Minibinder mutations against a Desulfovibrionaceae diphosphokinase

The surface that the binder covered on 2-amino-4-hydroxy-6-hydroxymethyldihydropteridine diphosphokinase from Desulfovibrionaceae was one face of a helix and the loops near it. The helix displayed leucines among acidic side chains, and the 87-residue minibinder lay against it with a four-stranded sheet. All structures and binding effects described here were predicted by computation, not measured.

Target sequence: MCLGSNLGDPVRNLARALERLGRVSGVRPGGASRVYRTQPQDKPDQPWFANQVARVLCDRTVSPEALLDALLGIELELGRDRGTGPDAPERFGPRIIDLDLLLFGGLVLRTARLELPHPRMERRAFVLVPLAELAPGLRLPAGHTVEEALSRLVFQVVPGPQGEEIRQ

Starting binder: MRAYRFSFRDSSGRRYRGYVEVDDDTYRIVKVLIVNLDEGELPQAVDSDELELSAEEYAEYADAARRGSLSREALRRLGLRALEKLR

Structure prediction before any mutation:
Amino acid sequence: MCLGSNLGDPVRNLARALERLGRVSGVRPGGASRVYRTQPQDKPDQPWFANQVARVLCDRTVSPEALLDALLGIELELGRDRGTGPDAPERFGPRIIDLDLLLFGGLVLRTARLELPHPRMERRAFVLVPLAELAPGLRLPAGHTVEEALSRLVFQVVPGPQGEEIRQ
Amino acid sequence: MRAYRFSFRDSSGRRYRGYVEVDDDTYRIVKVLIVNLDEGELPQAVDSDELELSAEEYAEYADAARRGSLSREALRRLGLRALEKLR
Repeated sequence: MCLGSNLGDPVRNLARALERLGRVSGVRPGGASRVYRTQPQDKPDQPWFANQVARVLCDRTVSPEALLDALLGIELELGRDRGTGPDAPERFGPRIIDLDLLLFGGLVLRTARLELPHPRMERRAFVLVPLAELAPGLRLPAGHTVEEALSRLVFQVVPGPQGEEIRQ
Repeated sequence: MRAYRFSFRDSSGRRYRGYVEVDDDTYRIVKVLIVNLDEGELPQAVDSDELELSAEEYAEYADAARRGSLSREALRRLGLRALEKLR
């Protein structure tokens, strides 16, 4: 799975999300990459993202949809409080954490709720760089490895003031 | 998939965040997720089948979503229905 944050304290937000994930029934931590910094694609004056990839180990009874529900629930829990009182905004506040399911074993799945492998992961250095750190030899359902997928991208990993930066 | 995020309170005044998934093609309610902000409980999900909405209720929500969006009041009703089914 891929974790991202660019609001508040992004590194702390990633750590909180991982802690909540470890409490999910039938789900255990299986390792996490280092945290990387990436520039927002849409608006260059937004805060940079902190991105990380984590592996989880699921009991046989945990379906990919149940895991998706847990991820969405953690996003909802950790989202910004909308405030209280008569002047509080009516709508839910901006999300401070994004949790994306990339893979679920070798499963190939396309439903209204979920597509696995994640349809854009192989074009994204901010996904593949940290994923290759954890599992360079992991074979994707299409047959090639994560490291082979990464070799197809043009990107750089360079030092930066807040940690290693992925530039694509 | 279309998602609606909202806040609501139960009859005792407890604060919740809600998440409603709606199918982009059929406009049916797919799932409701609930987080209790006051007690620190893990998020809970209620599937469309578990909501036990009548055919008329499903059609009403689908029509509202098709016309543009689920209203704040409709979302609150869905959140309260999901809480009822978790009890």

Each candidate was made from the best design so far, called the template, and compared with it.

The first candidate, arginine 5 to histidine, was a poorer predicted binder and could not be placed reliably on the target. Binder Arg5, on the first strand, had sat near the like charge of target Arg95. A mostly neutral histidine should ease that repulsion, so the starting contacts did not explain the result.

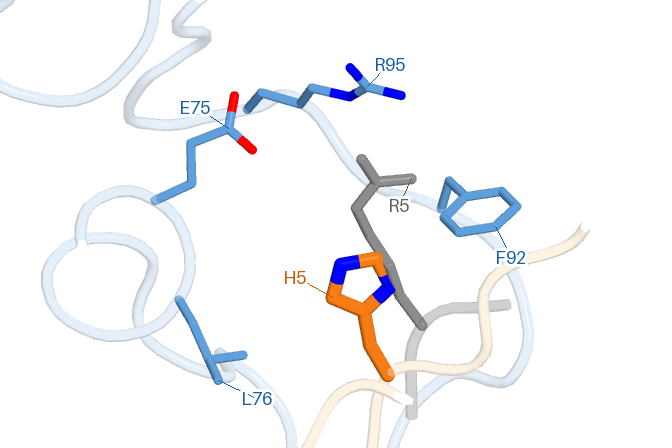
Arginine 5 to histidine, with the old side chain gray, the new one orange, and target Glu75, Leu76, Phe92 and Arg95 blue. These views use one predicted model apiece and draw its polar contacts as dashes; the discussion ignores those that don't recur across predictions.

Proline 43 to tyrosine, on the fourth strand, outperformed the template in silico. The proline had rested on target Gly73, and the tyrosine kept that contact while also reaching target Asp69 and Ala70. Glycine leaves a shallow spot on a helix, which the broad ring may have covered more fully. This candidate became the template.

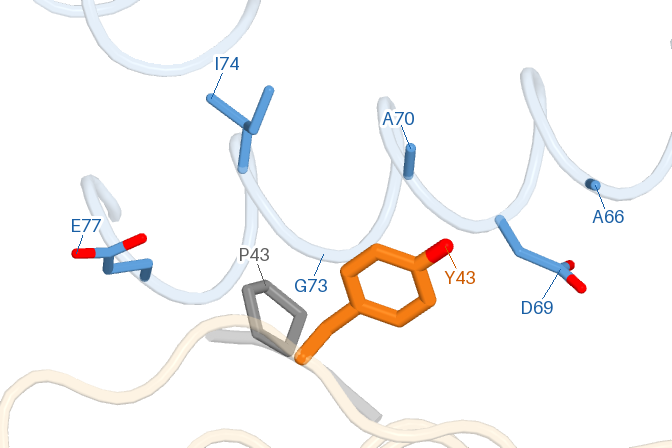
Proline 43 to tyrosine, beside target Asp69, Ala70 and Gly73.

Combining serine 7 to asparagine, lysine 31 to arginine and leucine 37 to tyrosine gave a poorer predicted binder, which was set aside. It sat differently on the target. Binder Asn7 lacked the serine's hydrogen bond to target Asp81, and binder Arg31 lay against target Leu72 without the lysine's salt bridge to target Asp69. Binder position 37 had little contact to lose. Either polar loss may have mattered, but neither was tested alone.

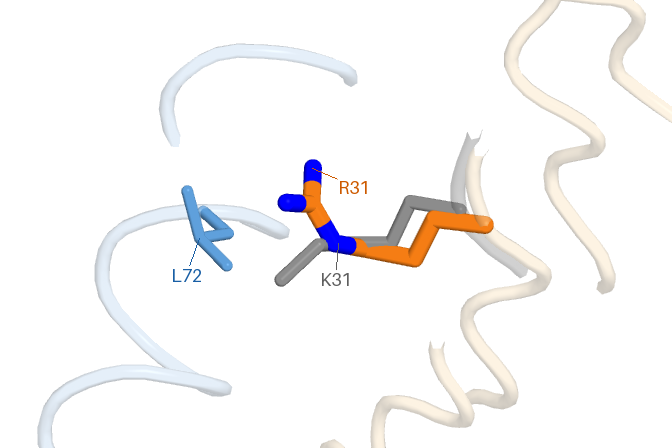
Lysine 31 to arginine, shown with target Leu72.

With tyrosine 4 to tryptophan, tyrosine 43 to aspartate and arginine 72 to glutamate, the next candidate underperformed badly in silico and was dropped. In its altered placement, binder Trp4 met target Arg113 and binder Asp43 met target Phe92, while binder position 72 had no lasting contact before or after. An aspartate left in the old site would have faced target Asp69, so charge repulsion may have contributed.

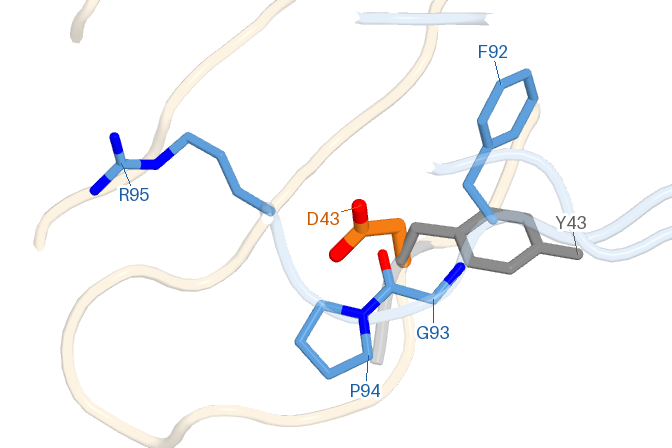
Tyrosine 43 to aspartate, with target Phe92, Gly93, Pro94 and Arg95.

Glycine 18 to alanine, lysine 31 to arginine and leucine 42 to glutamine together made a much poorer predicted binder, with no dependable placement. In the template, binder Gly18 had grazed target Leu76, and binder Leu42 had only brushed the target. An added methyl group might have crowded the helix, or arginine might have fitted less well than lysine between target Asp69 and Arg113. The template stayed.

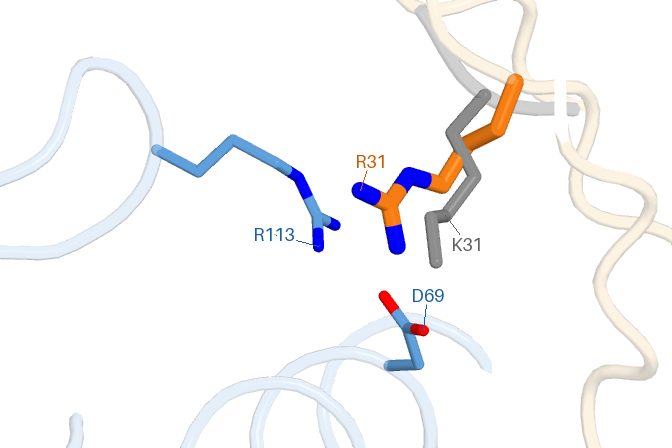
Lysine 31 to arginine, with target Asp69 and Arg113.

A candidate carrying arginine 17 to histidine, tyrosine 43 to tryptophan and arginine 72 to valine underperformed by a wide margin in silico. It found no clear position on the target and was discarded. Binder Arg17 had hydrogen-bonded to the backbone of target Leu76, Glu77 and Gly79 and paired with target Asp81. Arginine suits the exposed carbonyls at the end of a helix, and histidine probably could not span them, although the bulkier ring at binder position 43 may have shared the blame.

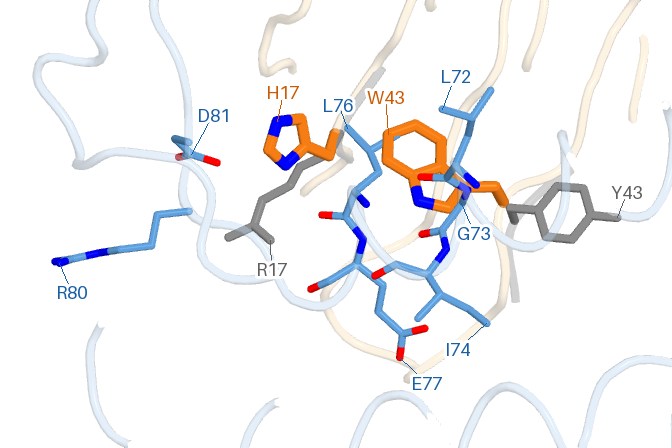
Tyrosine 43 to tryptophan and arginine 17 to histidine, with target Gly73, Leu76, Glu77 and Asp81.

Arginine 17 to glutamine, tyrosine 19 to arginine and leucine 37 to phenylalanine yielded a far poorer predicted binder, also of uncertain placement and not kept. The mutations removed both the arginine at the end of the target helix and the ring that lay on target Leu72 and Leu76. Glutamine can donate hydrogen bonds, but it is shorter than arginine and uncharged, so it may not have sustained the same network.

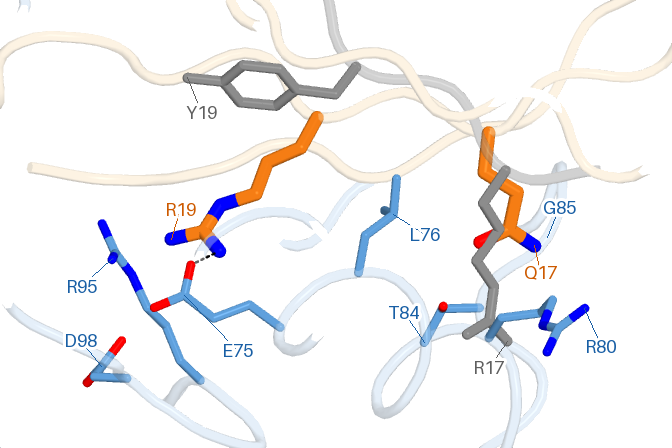
Arginine 17 to glutamine and tyrosine 19 to arginine, with target Glu75, Leu76 and Arg80.

Tyrosine 19 to arginine, valine 46 to serine and aspartate 47 to serine produced a better predicted binder, and all three were carried forward. Binder Arg19 lay on target Leu72 and Leu76 as the tyrosine had, presumably through its hydrocarbon stem. The two loop positions made no stable target contact before or after. The binder shifted, and its Arg17 lost the salt bridge to target Asp81, so the contacts gave no clear reason for the gain. The result did suggest that Arg19 alone had not sunk the previous candidate.

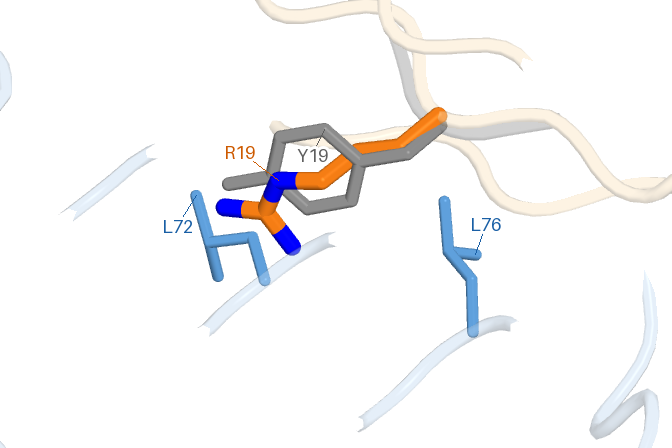
Tyrosine 19 to arginine, beside target Leu72 and Leu76.

The next set, glutamate 21 to valine, leucine 33 to valine and leucine 75 to serine, underperformed heavily in silico and was rejected. No reliable complex emerged. In the template, binder Glu21 had formed a salt bridge with target Arg113, binder Leu33 had pressed against target Asp69 and Leu72, and binder Leu75 had touched target Thr84. Removing a charge and shortening two leucines probably loosened several parts of the interface at once.

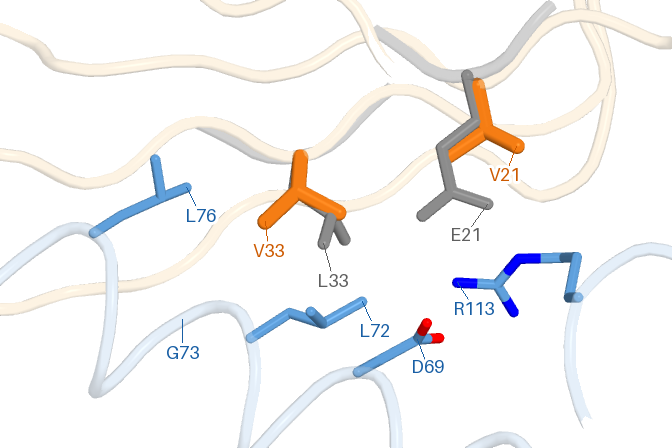
Leucine 33 to valine and glutamate 21 to valine, with target Asp69, Leu72 and Arg113.

Mutating glutamate 21 to alanine, leucine 37 to methionine and leucine 75 to isoleucine left a much poorer predicted binder, so the template stood. The binder took up a different placement, with its Met37 on target Leu7, and lost both the salt bridge to target Arg113 and the contact between its position 75 and target Thr84. Both candidates lacking binder Glu21 had now fared badly, which hinted at a role for its charge without isolating it.

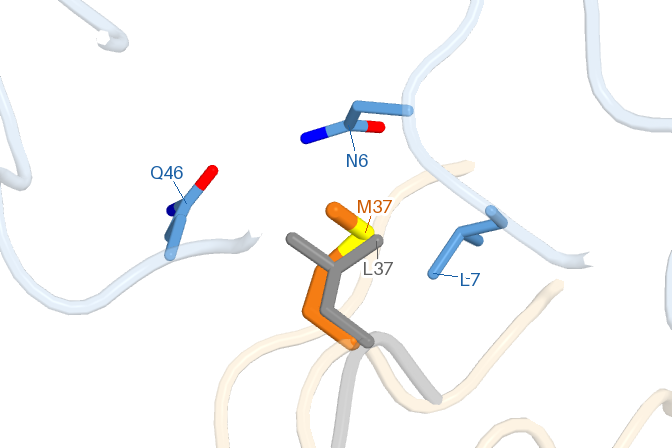
Leucine 37 to methionine, with target Asn6, Leu7 and Gln46.

On its own, tyrosine 43 to proline underperformed in silico. By this stage the binder's tyrosine had no persistent target contact, whereas the restored proline touched target Gly73, so the contacts did not account for the decline. Proline lacks a backbone amide hydrogen and may have suited the strand less well, which would also fit the earlier gain from replacing it. The tyrosine stayed.

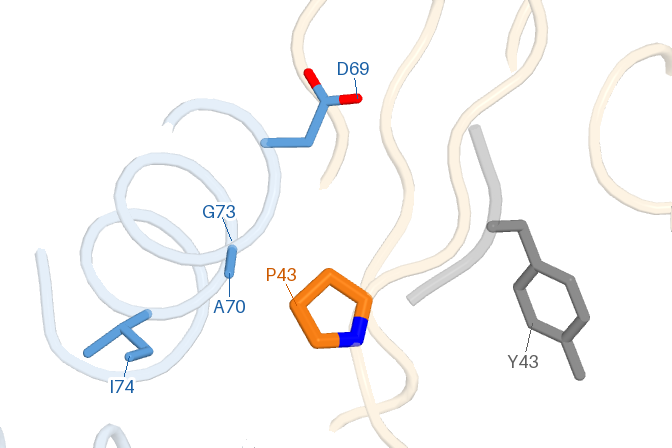
Tyrosine 43 to proline, with target Asp69, Ala70, Gly73 and Ile74.

Alanine 3 to proline made a far poorer predicted binder and was not adopted. The alanine had only skimmed target Gly85 and Pro86, but with proline the binder shifted, and its Met1, Tyr4 and Arg5 lost their packing against target Arg113, Pro86 and Leu76, respectively. The spread of these losses suggested that proline distorted the backbone of the first strand.

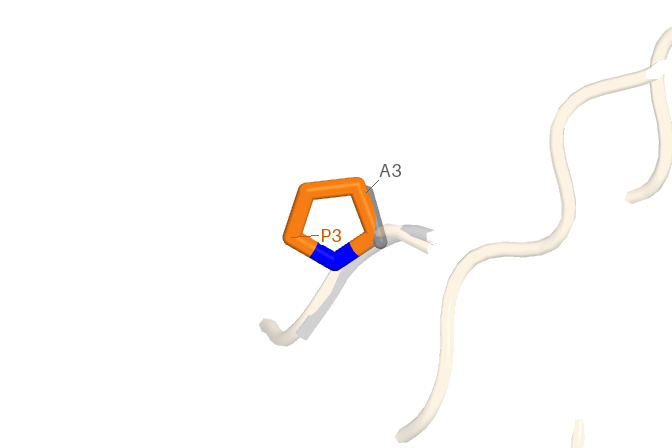
Alanine 3 to proline, with no target residue near enough to be drawn.

Together, asparagine 36 to aspartate, glutamate 39 to threonine and serine 48 to leucine outperformed the template in silico, and this candidate replaced it. None of the three positions held a target contact before or after. Elsewhere, binder Ala3 gained a backbone-to-backbone hydrogen bond with target Asp87, and binder Arg5 came to rest against the same residue. The benefit was probably indirect and could not be assigned to one mutation.

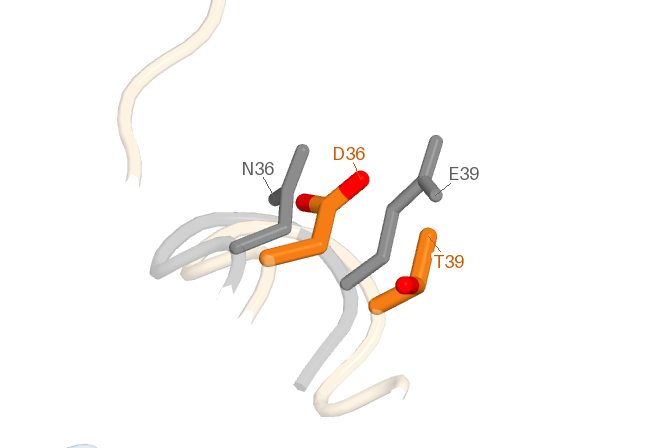
Asparagine 36 to aspartate and glutamate 39 to threonine, with no target residue close enough to show.

Changing arginine 5 to isoleucine gave a poorer predicted binder. In this template, binder Arg5 formed salt bridges with target Glu75 and Asp87, lay on target Leu76 and shared a backbone hydrogen bond with target Gly85. Isoleucine kept only the leucine contact, and binder Ala3 and Arg17 lost their hydrogen bonds to target Asp87 and Glu77, respectively. Pairing with the acids apparently outweighed the nearby positive charges of target Arg82 and Arg95. The arginine was retained.

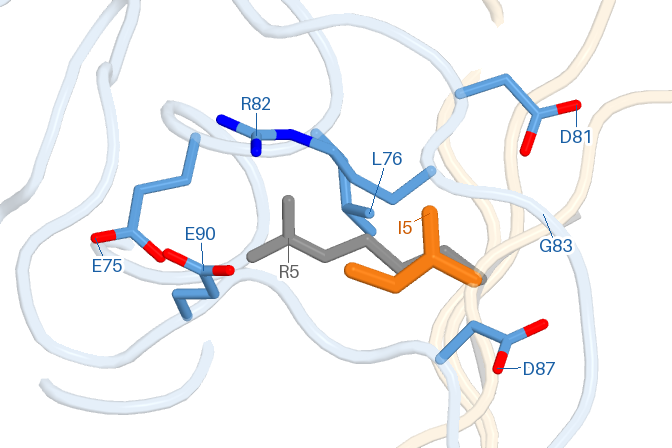
Arginine 5 to isoleucine, with target Glu75, Leu76, Arg82 and Asp87.

Leucine 33 to phenylalanine underperformed severely in silico and was discarded. The ring met target Asp69 and Leu72 as the leucine had. Binder Leu42 and Gln44 gained contacts on the target helix, but binder Ala3 lost its hydrogen bond to target Asp87 and binder Arg5 its packing there. The extra bulk may have tipped the sheet toward its fourth strand at the expense of its first.

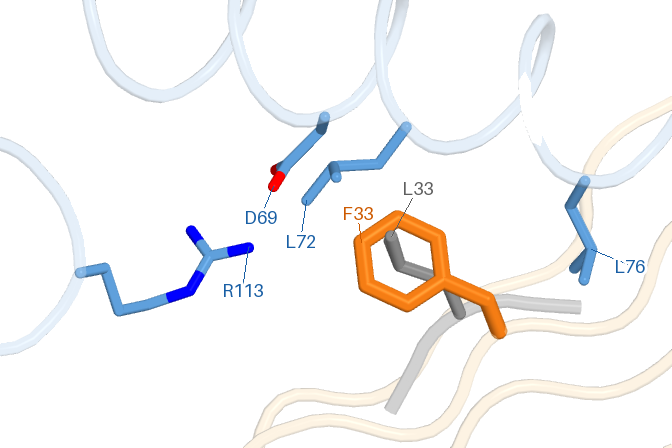
Leucine 33 to phenylalanine, with target Asp69, Leu72, Leu76 and Arg113.

Aspartate 23 to asparagine performed about as well as the template in silico and was not taken up. Either side chain only grazed target Ala112, suggesting that charge mattered little in this binder loop. Binder Arg5 lost its packing against target Asp87 at no evident cost.

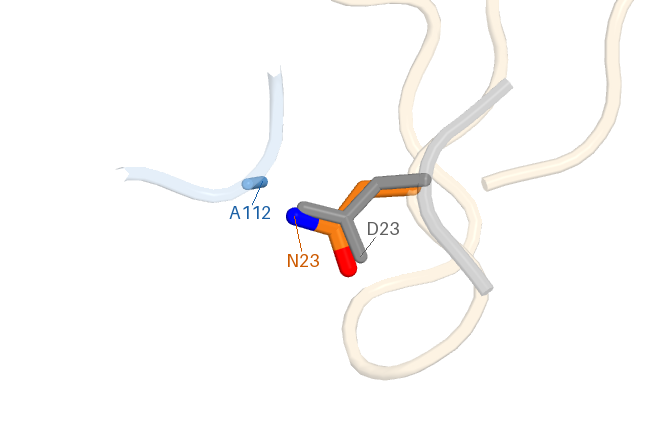
Aspartate 23 to asparagine, beside target Ala112.

The best design overall carried tyrosine 19 to arginine, asparagine 36 to aspartate, glutamate 39 to threonine, proline 43 to tyrosine, valine 46 to serine, aspartate 47 to serine and serine 48 to leucine. It was a far better predicted binder than the start, with a confidently modelled interface.

Final binder: MRAYRFSFRDSSGRRYRGRVEVDDDTYRIVKVLIVDLDTGELYQASSLDELELSAEEYAEYADAARRGSLSREALRRLGLRALEKLR

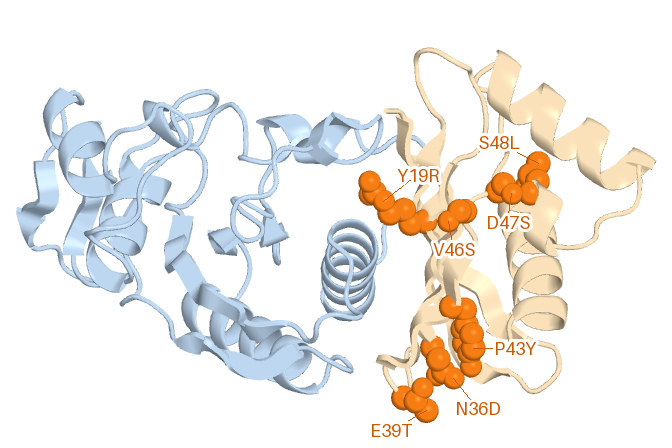
The final complex, with the target pale blue, the binder pale orange and the side chains that differ from the start as orange spheres.

The predictions favored a sheet that covered target Leu72 and Leu76 with moderately sized aliphatic side chains at binder positions 33 and 35, and with arginine or tyrosine at 19. Around that patch they favored binder Arg5 between target Glu75 and Asp87, with the first strand's backbone free to hydrogen-bond to the target loop. On the weaker evidence of combined mutations, they also favored binder Arg17 at the end of the target helix, binder Glu21 opposite target Arg113, and binder Lys31 opposite target Asp69. Tyrosine was preferred at binder position 43, even without a lasting contact. They disfavored proline at binder positions 3 and 43, histidine or isoleucine at 5, and the bulk of phenylalanine at 33.